User: The target is a four-helix bundle protein from Chitinophagaceae, possibly just one domain of it.

Target sequence: MENKYVDLEQRTERFSLAIRDFCVKIKKDTINLEYIKQVVRSAGSVGANYIEANDGLGNKDKKMKIRISKKEAKESAYWLRHVLVYEKVDLEKIKLELISEAQQLVLIFAAILRKLDD

Starting antibody Fv: VH: QVQLQQSGPGLVKPSQTLSLTCGISGDSISKNYVLWNWLRQSPSRGLEWLGRTLFVEGATNDYAVSMKSRITINPDTSRNQFSLQLNSVTPEDTAVYYCAREDLPTLKENSELNRVWGRGTLVTVSS VL: QSVLTQPPSASGTPGQRVTISCSGSSSILGKYTINWYQQVPGKPPKLLIYYNSFRKSGVSDRFSGSKSGTSASLAISGLQSEDEADYYCEADNFSDGAMVFGGGTKLTVL

Here is the predicted structure of the unmutated complex.
């Protein structure tokens, strides 16, 4: 029987993997290395907390984990804005697409939280 | 191709409820990660987002802060449509009302932003 | 007051290049990508540019978008009479997903 959370769990995993793949392409200077550490952690935390939220928690504890997923998505967009791509147009496009995905995840988690308040 | 068909009365009296319906063809109202928006446009206020319905772990709604006290948006999965109700209207609510479909594309499905708009419905609020 | 500010009008002659600005605070323009819409009278808005600079498929390459600092711009090169329309900028996914538009710019082709 299919888990009703599978679509968003897969989407958050794709986000984390896309962040990893982007970071592989980025110049590894001392500045970017700090931003890469932060965004790899925050992007992975989005999905990790969402999976935990779906693990049979009570409503209050589920809301807490979803709020953390939302916070980590916001933080991922924040760190992405700091990553330097040194005017490489193809990397800038990927960066903007990842920022947009992070912001879309924020919208999605906000919607879930509103539904849980009902 | 997704198409949106709006219906509803074009004239509403002050203090009454404005009601509009947006029918959907070529897509399902209950598709995950699709935003079903209501907007309006007037010369004095330009384009204004009013709110939306969406399906993420069930149906939920988002409303503009300025509209929260007067607005209701309802999906109807059996008729594949969604409605707008705006209570206690005044002449300042006179506008062209639009429904619009917005998807939240995943990184794998579509790199292009897609927006589909209804034709618009002029609603006049007048005695 | 509008979060995004556009000039109310712009004009040009056929063949010229015109730019339309969309201004906001650095916290707004630094945080959100900008979309651009064209609206011909009597029709709904049509999306031209998304994520600051990416053109929708089917939109002429005469249209381009850019963003820098506190401003975003829509540029139209090789101006044609059919470009006469209203143009709106939008901050994409503003504040947990709201749609926020500039006041619009009426472009006149002389």
């Amino acid at each position: 029987m299919e888990n009703k959370y599978v679509d968003l769990e897969q989407r958050t995993e794709r986000f984390s993997l896309a962040i990893r793949d982007f970071c592989v392409k980025i110049k590894k200077d001392t500045i970017n290395l700090e931003y890469i550490k932060q965004v790899v952690r925050s992007a992975g935390s989005v999905g990790a907390n969402y999976i935990e939220a779906n693990d049979g928690l009570g409503n209050k504890d589920k809301k807490m984990k979803i709020r953390i997923s939302k916070k980590e998505a916001k933080e991922s967009a924040y760190w992405l804005r700091h990553v330097l791509v040194y005017e490489k147009v193809d990397l800038e496009k990927i960066k903007l697409e990842l920022i947009s995905e992070a912001q879309q995840l924020v919208l999605i988690f906000a919607a879930i939280l509103r539904k849980l308040d009902d | 191709q997704v198409q949106l068909q709006q219906s509803g009365p074009g004239l509403v009296k002050p203090s009454q409820t404005l009601s509009l319906t947006c029918g959907i063809s070529g897509d399902s109202i209950s598709k995950n990660y699709v935003l079903w928006n209501w907007l309006r446009q007037s010369p004095s206020r330009g384009l204004e987002w009013l709110g939306r319905t969406l399906f993420v772990e069930g149906a939920t709604n988002d409303y503009a802060v300025s509209m929260k006290s007067r607005i209701t948006i309802n999906p109807d999965t059996s008729r594949n449509q969604f409605s707008l109700q705006l209570n206690s209207v005044t002449p300042e609510d006179t506008a062209v009302y639009y429904c619009a479909r917005e998807d939240l594309p995943t990184l794998k499905e579509n790199s292009e932003l897609n927006r589909v708009w209804g034709r618009g419905t002029l609603v006049t609020v007048s005695s | 007051q509008s979060v995004l500010t556009q000039p109310p009008s712009a004009s040009g002659t056929p063949g010229q290049r015109v730019t339309i600005s969309c201004s906001g605070s650095s916290s707004i323009l630094g945080k959100y990508t900008i979309n651009w819409y064209q609206q011909v009278p009597g029709k709904p808005p049509k999306l031209l540019i998304y994520y600051n600079s990416f053109r929708k498929s089917g939109v002429s390459d005469r249209f381009s978008g850019s963003k820098s600092g506190t401003s975003a711009s829509l540029a139209i090169s090789g101006l044609q009479s059919e470009d006469e329309a209203d143009y709106y900028c939008e901050a994409d996914n503003f504040s947990d997903g709201a749609m926020v538009f500039g006041g619009g710019t009426k472009l006149t082709v002389l």

How does this design sit?

Model: Every structure and effect here is computed, with nothing measured. H: and L: mark the binder's heavy and light chains, target residues have no prefix, and numbering runs sequentially along each chain.

The heavy chain covers a hydrophobic helical stretch, with H:L35 against L107, H:L54 against A111 and H:V56 against I112. H:Y33 lies beside D7 and I108, while H:L107 in CDR-H3 nestles among F15, E97, L98 and E101. The light chain reaches K93, S100 and Q103.

User: Briefly, what do H:E57Y and L:G30N together do to binding?

Model: They improve it, as predicted, and this variant becomes the best design so far. In CDR-H2, the glutamate's salt bridge to K62 and hydrogen bond to Y50 are lost. The tyrosine keeps contact with Y5 and hydrogen-bonds to the L8 backbone, so a ring with a polar tip may suit this spot. Position L:30 only grazes R81 either way, though the replacements' separate effects are unknown.

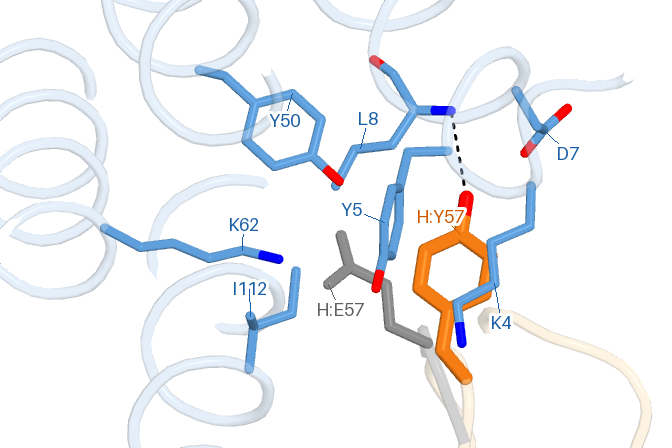
H:E57Y near Y5, L8, Y50 and K62, with the old side chain gray, the new one orange and target residues blue. Dashes in these pictures mark polar contacts in a single prediction; some don't hold up in repeat predictions, and the text doesn't count them.

User: Is it a worse binder than the best design so far after H:L54F and L:F54L?

Model: No, it is predicted to bind about the same, so neither is kept. In CDR-H2, phenylalanine retains the leucine's contact with L107 and adds A111. In CDR-L2, the smaller leucine holds K93 but loses E97. The changes may offset, or both sites may accept either hydrophobic residue.

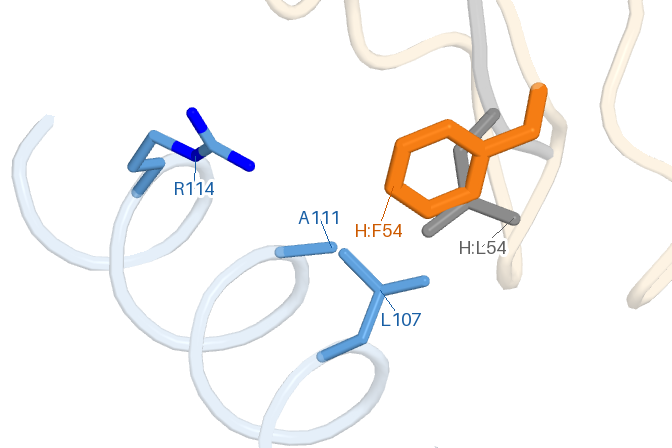
H:L54F with L107, A111 and R114.

User: Is binding worse or better with H:T106Q?

Model: Neither, by prediction, and it is left out. The CDR-H3 threonine only brushes E101, whereas the longer glutamine lies against R11 and hydrogen-bonds to R14. H:P105 loses its backbone hydrogen bond to Q104, however, and H:L107 leaves L98, perhaps cancelling the gain.

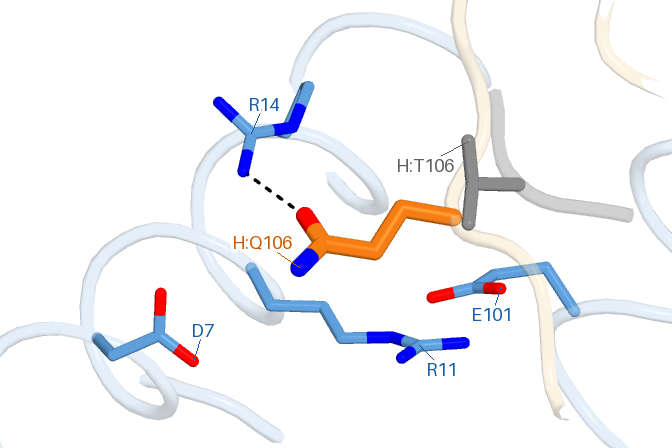
H:T106Q with R11, R14 and E101.

User: Can you tell me how binding shifts, if at all, with H:Y33R and H:A59P?

Model: Predicted binding shifts downward, so both are dropped. In CDR-H1, arginine turns the tyrosine's hydrogen bond with D7 into a salt bridge, but brings positive charge close to R11. The CDR-H2 proline adds a backbone hydrogen bond to K115, which alanine hardly reaches. Repulsion from R11 is a plausible cost, though proline could contribute too.

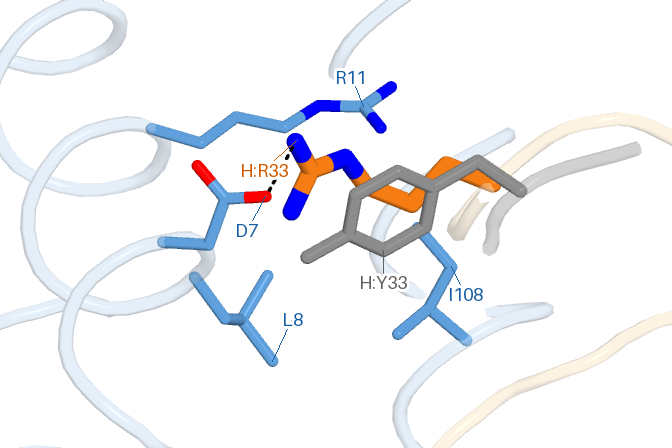
H:Y33R with D7, R11 and I108.

User: In short, how do H:L107Q and L:N52V affect binding?

Model: They impair it in the model and are discarded. The leucine contacts F15, E97, L98 and E101, while glutamine keeps only E101. In CDR-L2, valine loses the asparagine's faint touch on L96. The likelier cause is a polar amide being ill suited to F15 and L98, but neither replacement is tested alone.

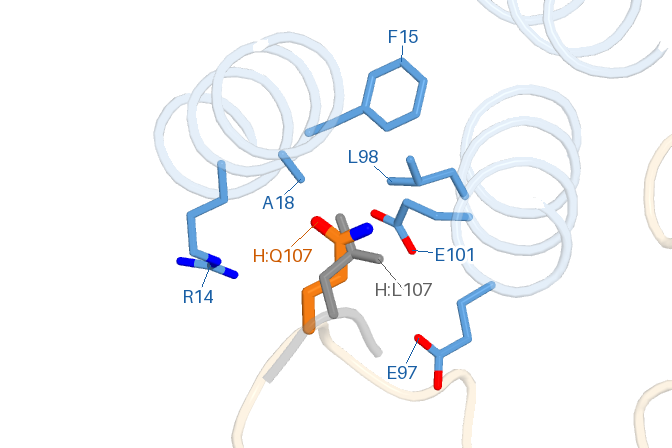
H:L107Q with F15, E97, L98 and E101.

User: Do H:L35I and H:L54N make it a worse binder than the best design so far?

Model: Yes, it is predicted to bind far worse, and neither is retained. Both leucines rest against the target's L107, while neither new residue holds any steady contact. H:V56 also leaves I112, and H:T60 leaves A111 and K115. Earlier branching at H:35 and polarity at H:54 may together loosen the fit along this hydrophobic stretch.

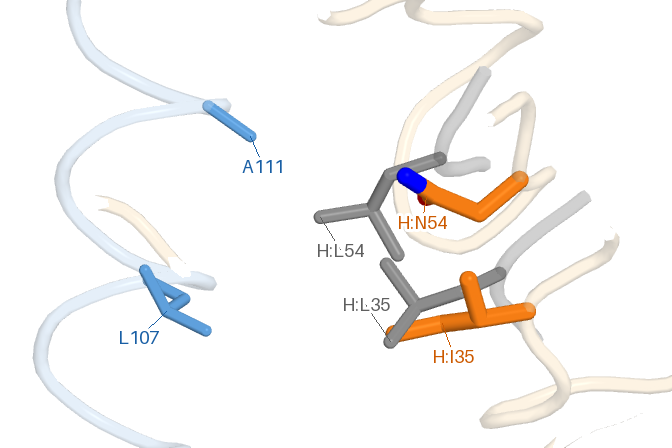
H:L54N and H:L35I with L107 and A111.

User: Does binding get worse or better with L:F54M and L:N93Y?

Model: Neither; predicted binding is about unchanged, so the design stays as it is. Methionine keeps K93 but loses E97, as leucine does there. In CDR-L3, the asparagine only skims Q103, while tyrosine spreads over Q103, Q104 and L107. Covering more surface brings no net benefit in this pairing.

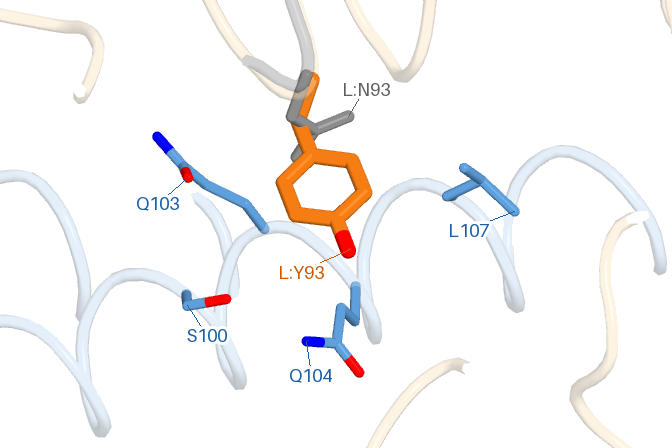
L:N93Y with Q103, Q104 and L107.

User: How does binding shift, if at all, with H:T60S?

Model: It shows no real shift in the prediction, and threonine stays. That CDR-H2 residue lies against A111 and K115. Serine gives up K115 but hydrogen-bonds to R114 and the A111 backbone, while framework residue H:D62 loses its salt bridge to R114. This looks like an even exchange.

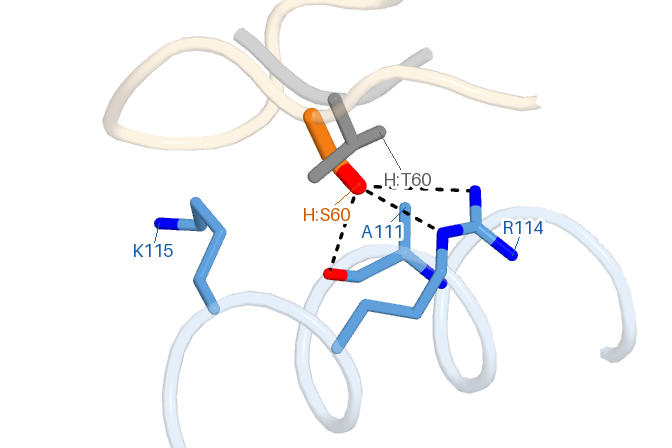
H:T60S with A111, R114 and K115.

User: Briefly, H:Y57G and binding?

Model: It impairs predicted binding, so tyrosine remains. Glycine loses both the Y5 contact and the hydrogen bond to the L8 backbone, leaving just a marginal approach to K115. As a lone replacement, it suggests that the tyrosine matters, although glycine may also make the loop floppier.

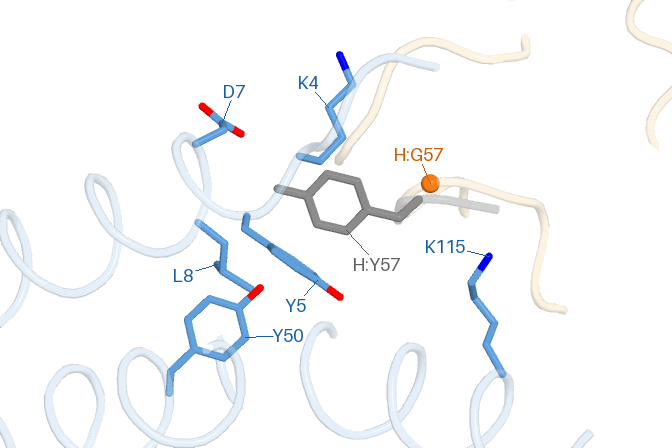
H:Y57G with Y5, L8 and K115.

User: Is it worse than the best design so far after H:Y33R and H:L54R?

Model: Yes, it is predicted to bind worse, and both are set aside. The pose shifts. H:R33 abandons the tyrosine's partners D7 and I108 for a salt bridge with E101 and a hydrogen bond to Q104, yet again sits near R11. H:R54 scarcely reaches L107, which the leucine covers. Either charge repulsion or lost hydrophobic contact could be responsible.

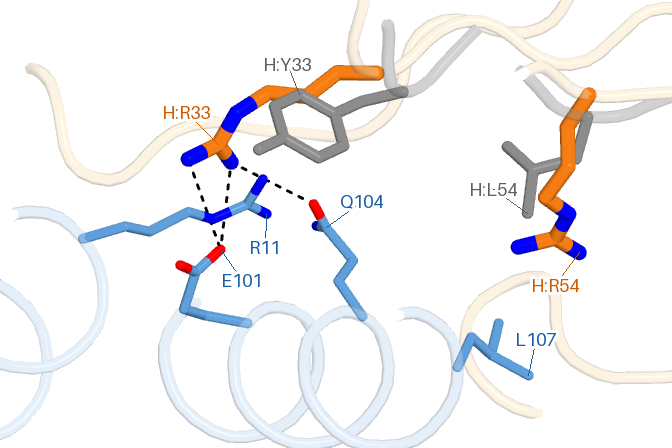
H:Y33R and H:L54R with R11, E101, Q104 and L107, the old binder overlaid on the new pose.

User: Worse or better binding with L:F94Y?

Model: Neither, as modelled, so it is not adopted. The CDR-L3 phenylalanine has no consistent contact, whereas tyrosine settles against Q103, Q104 and L107. As with L:N93Y, H:P105 loses its hydrogen bond to Q104, which may offset the added surface.

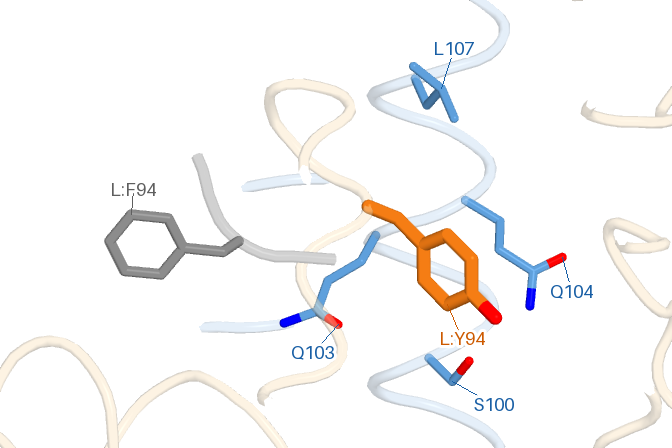
L:F94Y with Q103, Q104 and L107, the old binder overlaid on the new pose.

User: Could you tell me whether binding shifts with H:R52G?

Model: It is not predicted to shift appreciably, and arginine stays. Glycine removes this CDR-H2 contact with the target's L107, and H:L35 loses its own, while H:L54 gains A111 and H:T60 gains R114. Those neighbours may compensate, so not every contact with L107 appears essential.

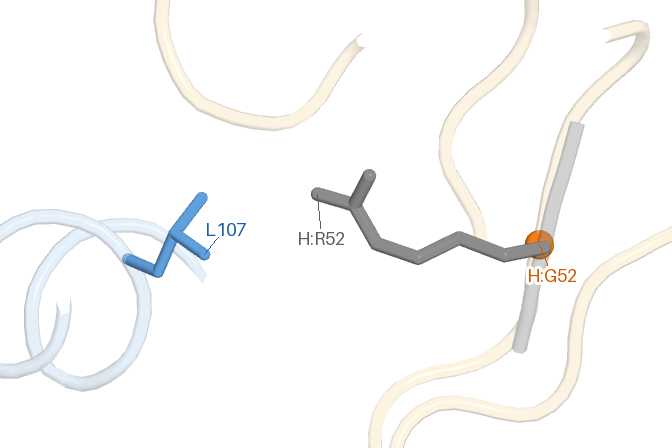
H:R52G with L107.

User: In brief, what does L:D92Q do to binding?

Model: It improves predicted binding, and this variant becomes the best design so far. Neither side chain at this CDR-L3 position steadily touches the target, so direct contacts do not explain it. Nearby, the L:F94 backbone gains a hydrogen bond to Q103, and farther off H:Y57 gains contact with L8. Removing the charge may let the loop settle differently.

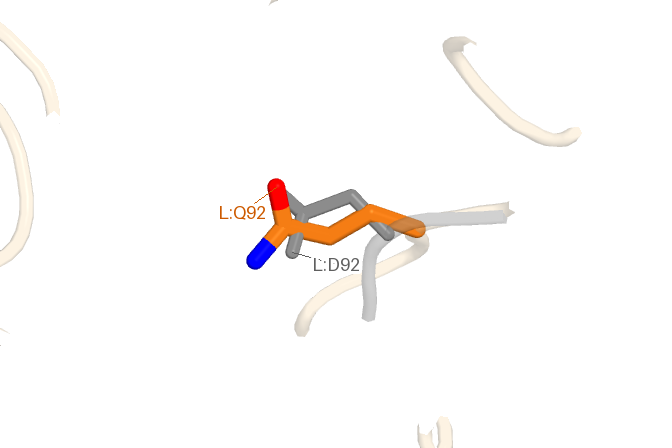
L:D92Q, with no target residue close enough to be drawn.

User: Do H:N32K and H:T106Q leave it binding worse than the best design so far?

Model: No, the prediction is about the same, and neither is carried forward. In CDR-H1, lysine forms a salt bridge with D7 where asparagine has no lasting contact. Glutamine again leans on R11, which threonine only grazes, and hydrogen-bonds to R14. Such polar pairings may gain little over contact with water.

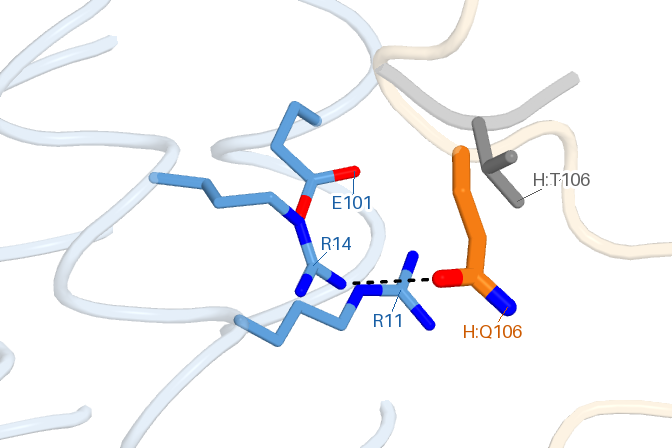
H:T106Q with R11, R14 and E101.

User: Is binding worse or better with H:L35M and H:A59Y?

Model: Neither; computed binding is about level, so both are left out. Position H:35 only brushes L107 before and after, as H:59 does K115. H:Y57 loses a hydrogen bond to the K4 backbone, while H:L107 regains E97. The new side chains seem tolerated without adding any grip.

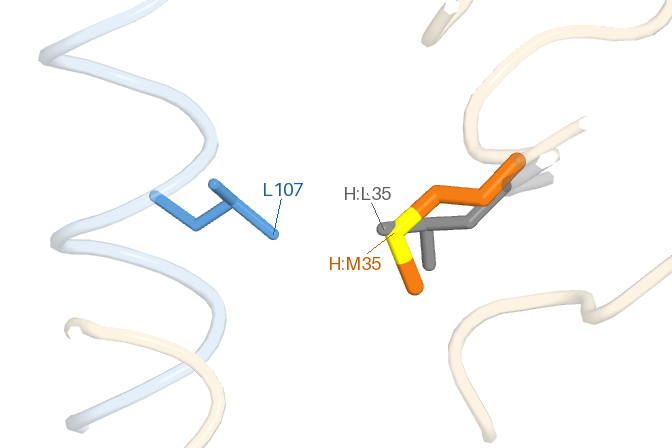
H:L35M with L107.

User: Which design is best overall?

Model: The one carrying H:E57Y, L:G30N and L:D92Q. It is predicted to bind better than the start, with a confidently modelled interface.

Final sequence: VH: QVQLQQSGPGLVKPSQTLSLTCGISGDSISKNYVLWNWLRQSPSRGLEWLGRTLFVYGATNDYAVSMKSRITINPDTSRNQFSLQLNSVTPEDTAVYYCAREDLPTLKENSELNRVWGRGTLVTVSS VL: QSVLTQPPSASGTPGQRVTISCSGSSSILNKYTINWYQQVPGKPPKLLIYYNSFRKSGVSDRFSGSKSGTSASLAISGLQSEDEADYYCEAQNFSDGAMVFGGGTKLTVL

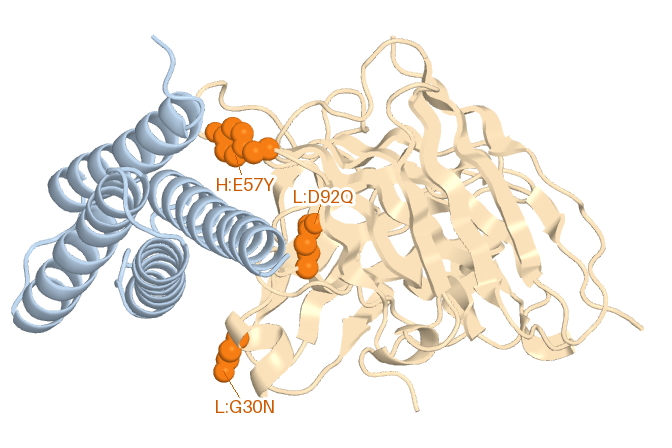
The whole final complex, with the target pale blue, the binder pale orange and side chains that differ from the start as orange spheres.

User: What does this target want from a binder?

Model: The predictions favor hydrophobic cover along L107, I108 and I112, supplied by H:L54 and H:V56, with phenylalanine apparently acceptable at H:54. They also favor leucine at H:107 against F15 and L98, tyrosine at H:57 against K4, Y5 and L8, and tyrosine at H:33 bridging D7 and I108. Threonine or serine suits H:60 beside A111, and neutral glutamine is preferred to aspartate at L:92, probably for indirect reasons.

They disfavor glycine at H:57. On the weaker evidence of paired replacements, they also disfavor arginine at H:33 near R11, polar or charged residues at H:54, especially asparagine combined with H:L35I, and glutamine at H:107. Extra polar contacts with D7 or R14, and extra aromatic cover over Q103 and Q104, bring no predicted gain in these variants.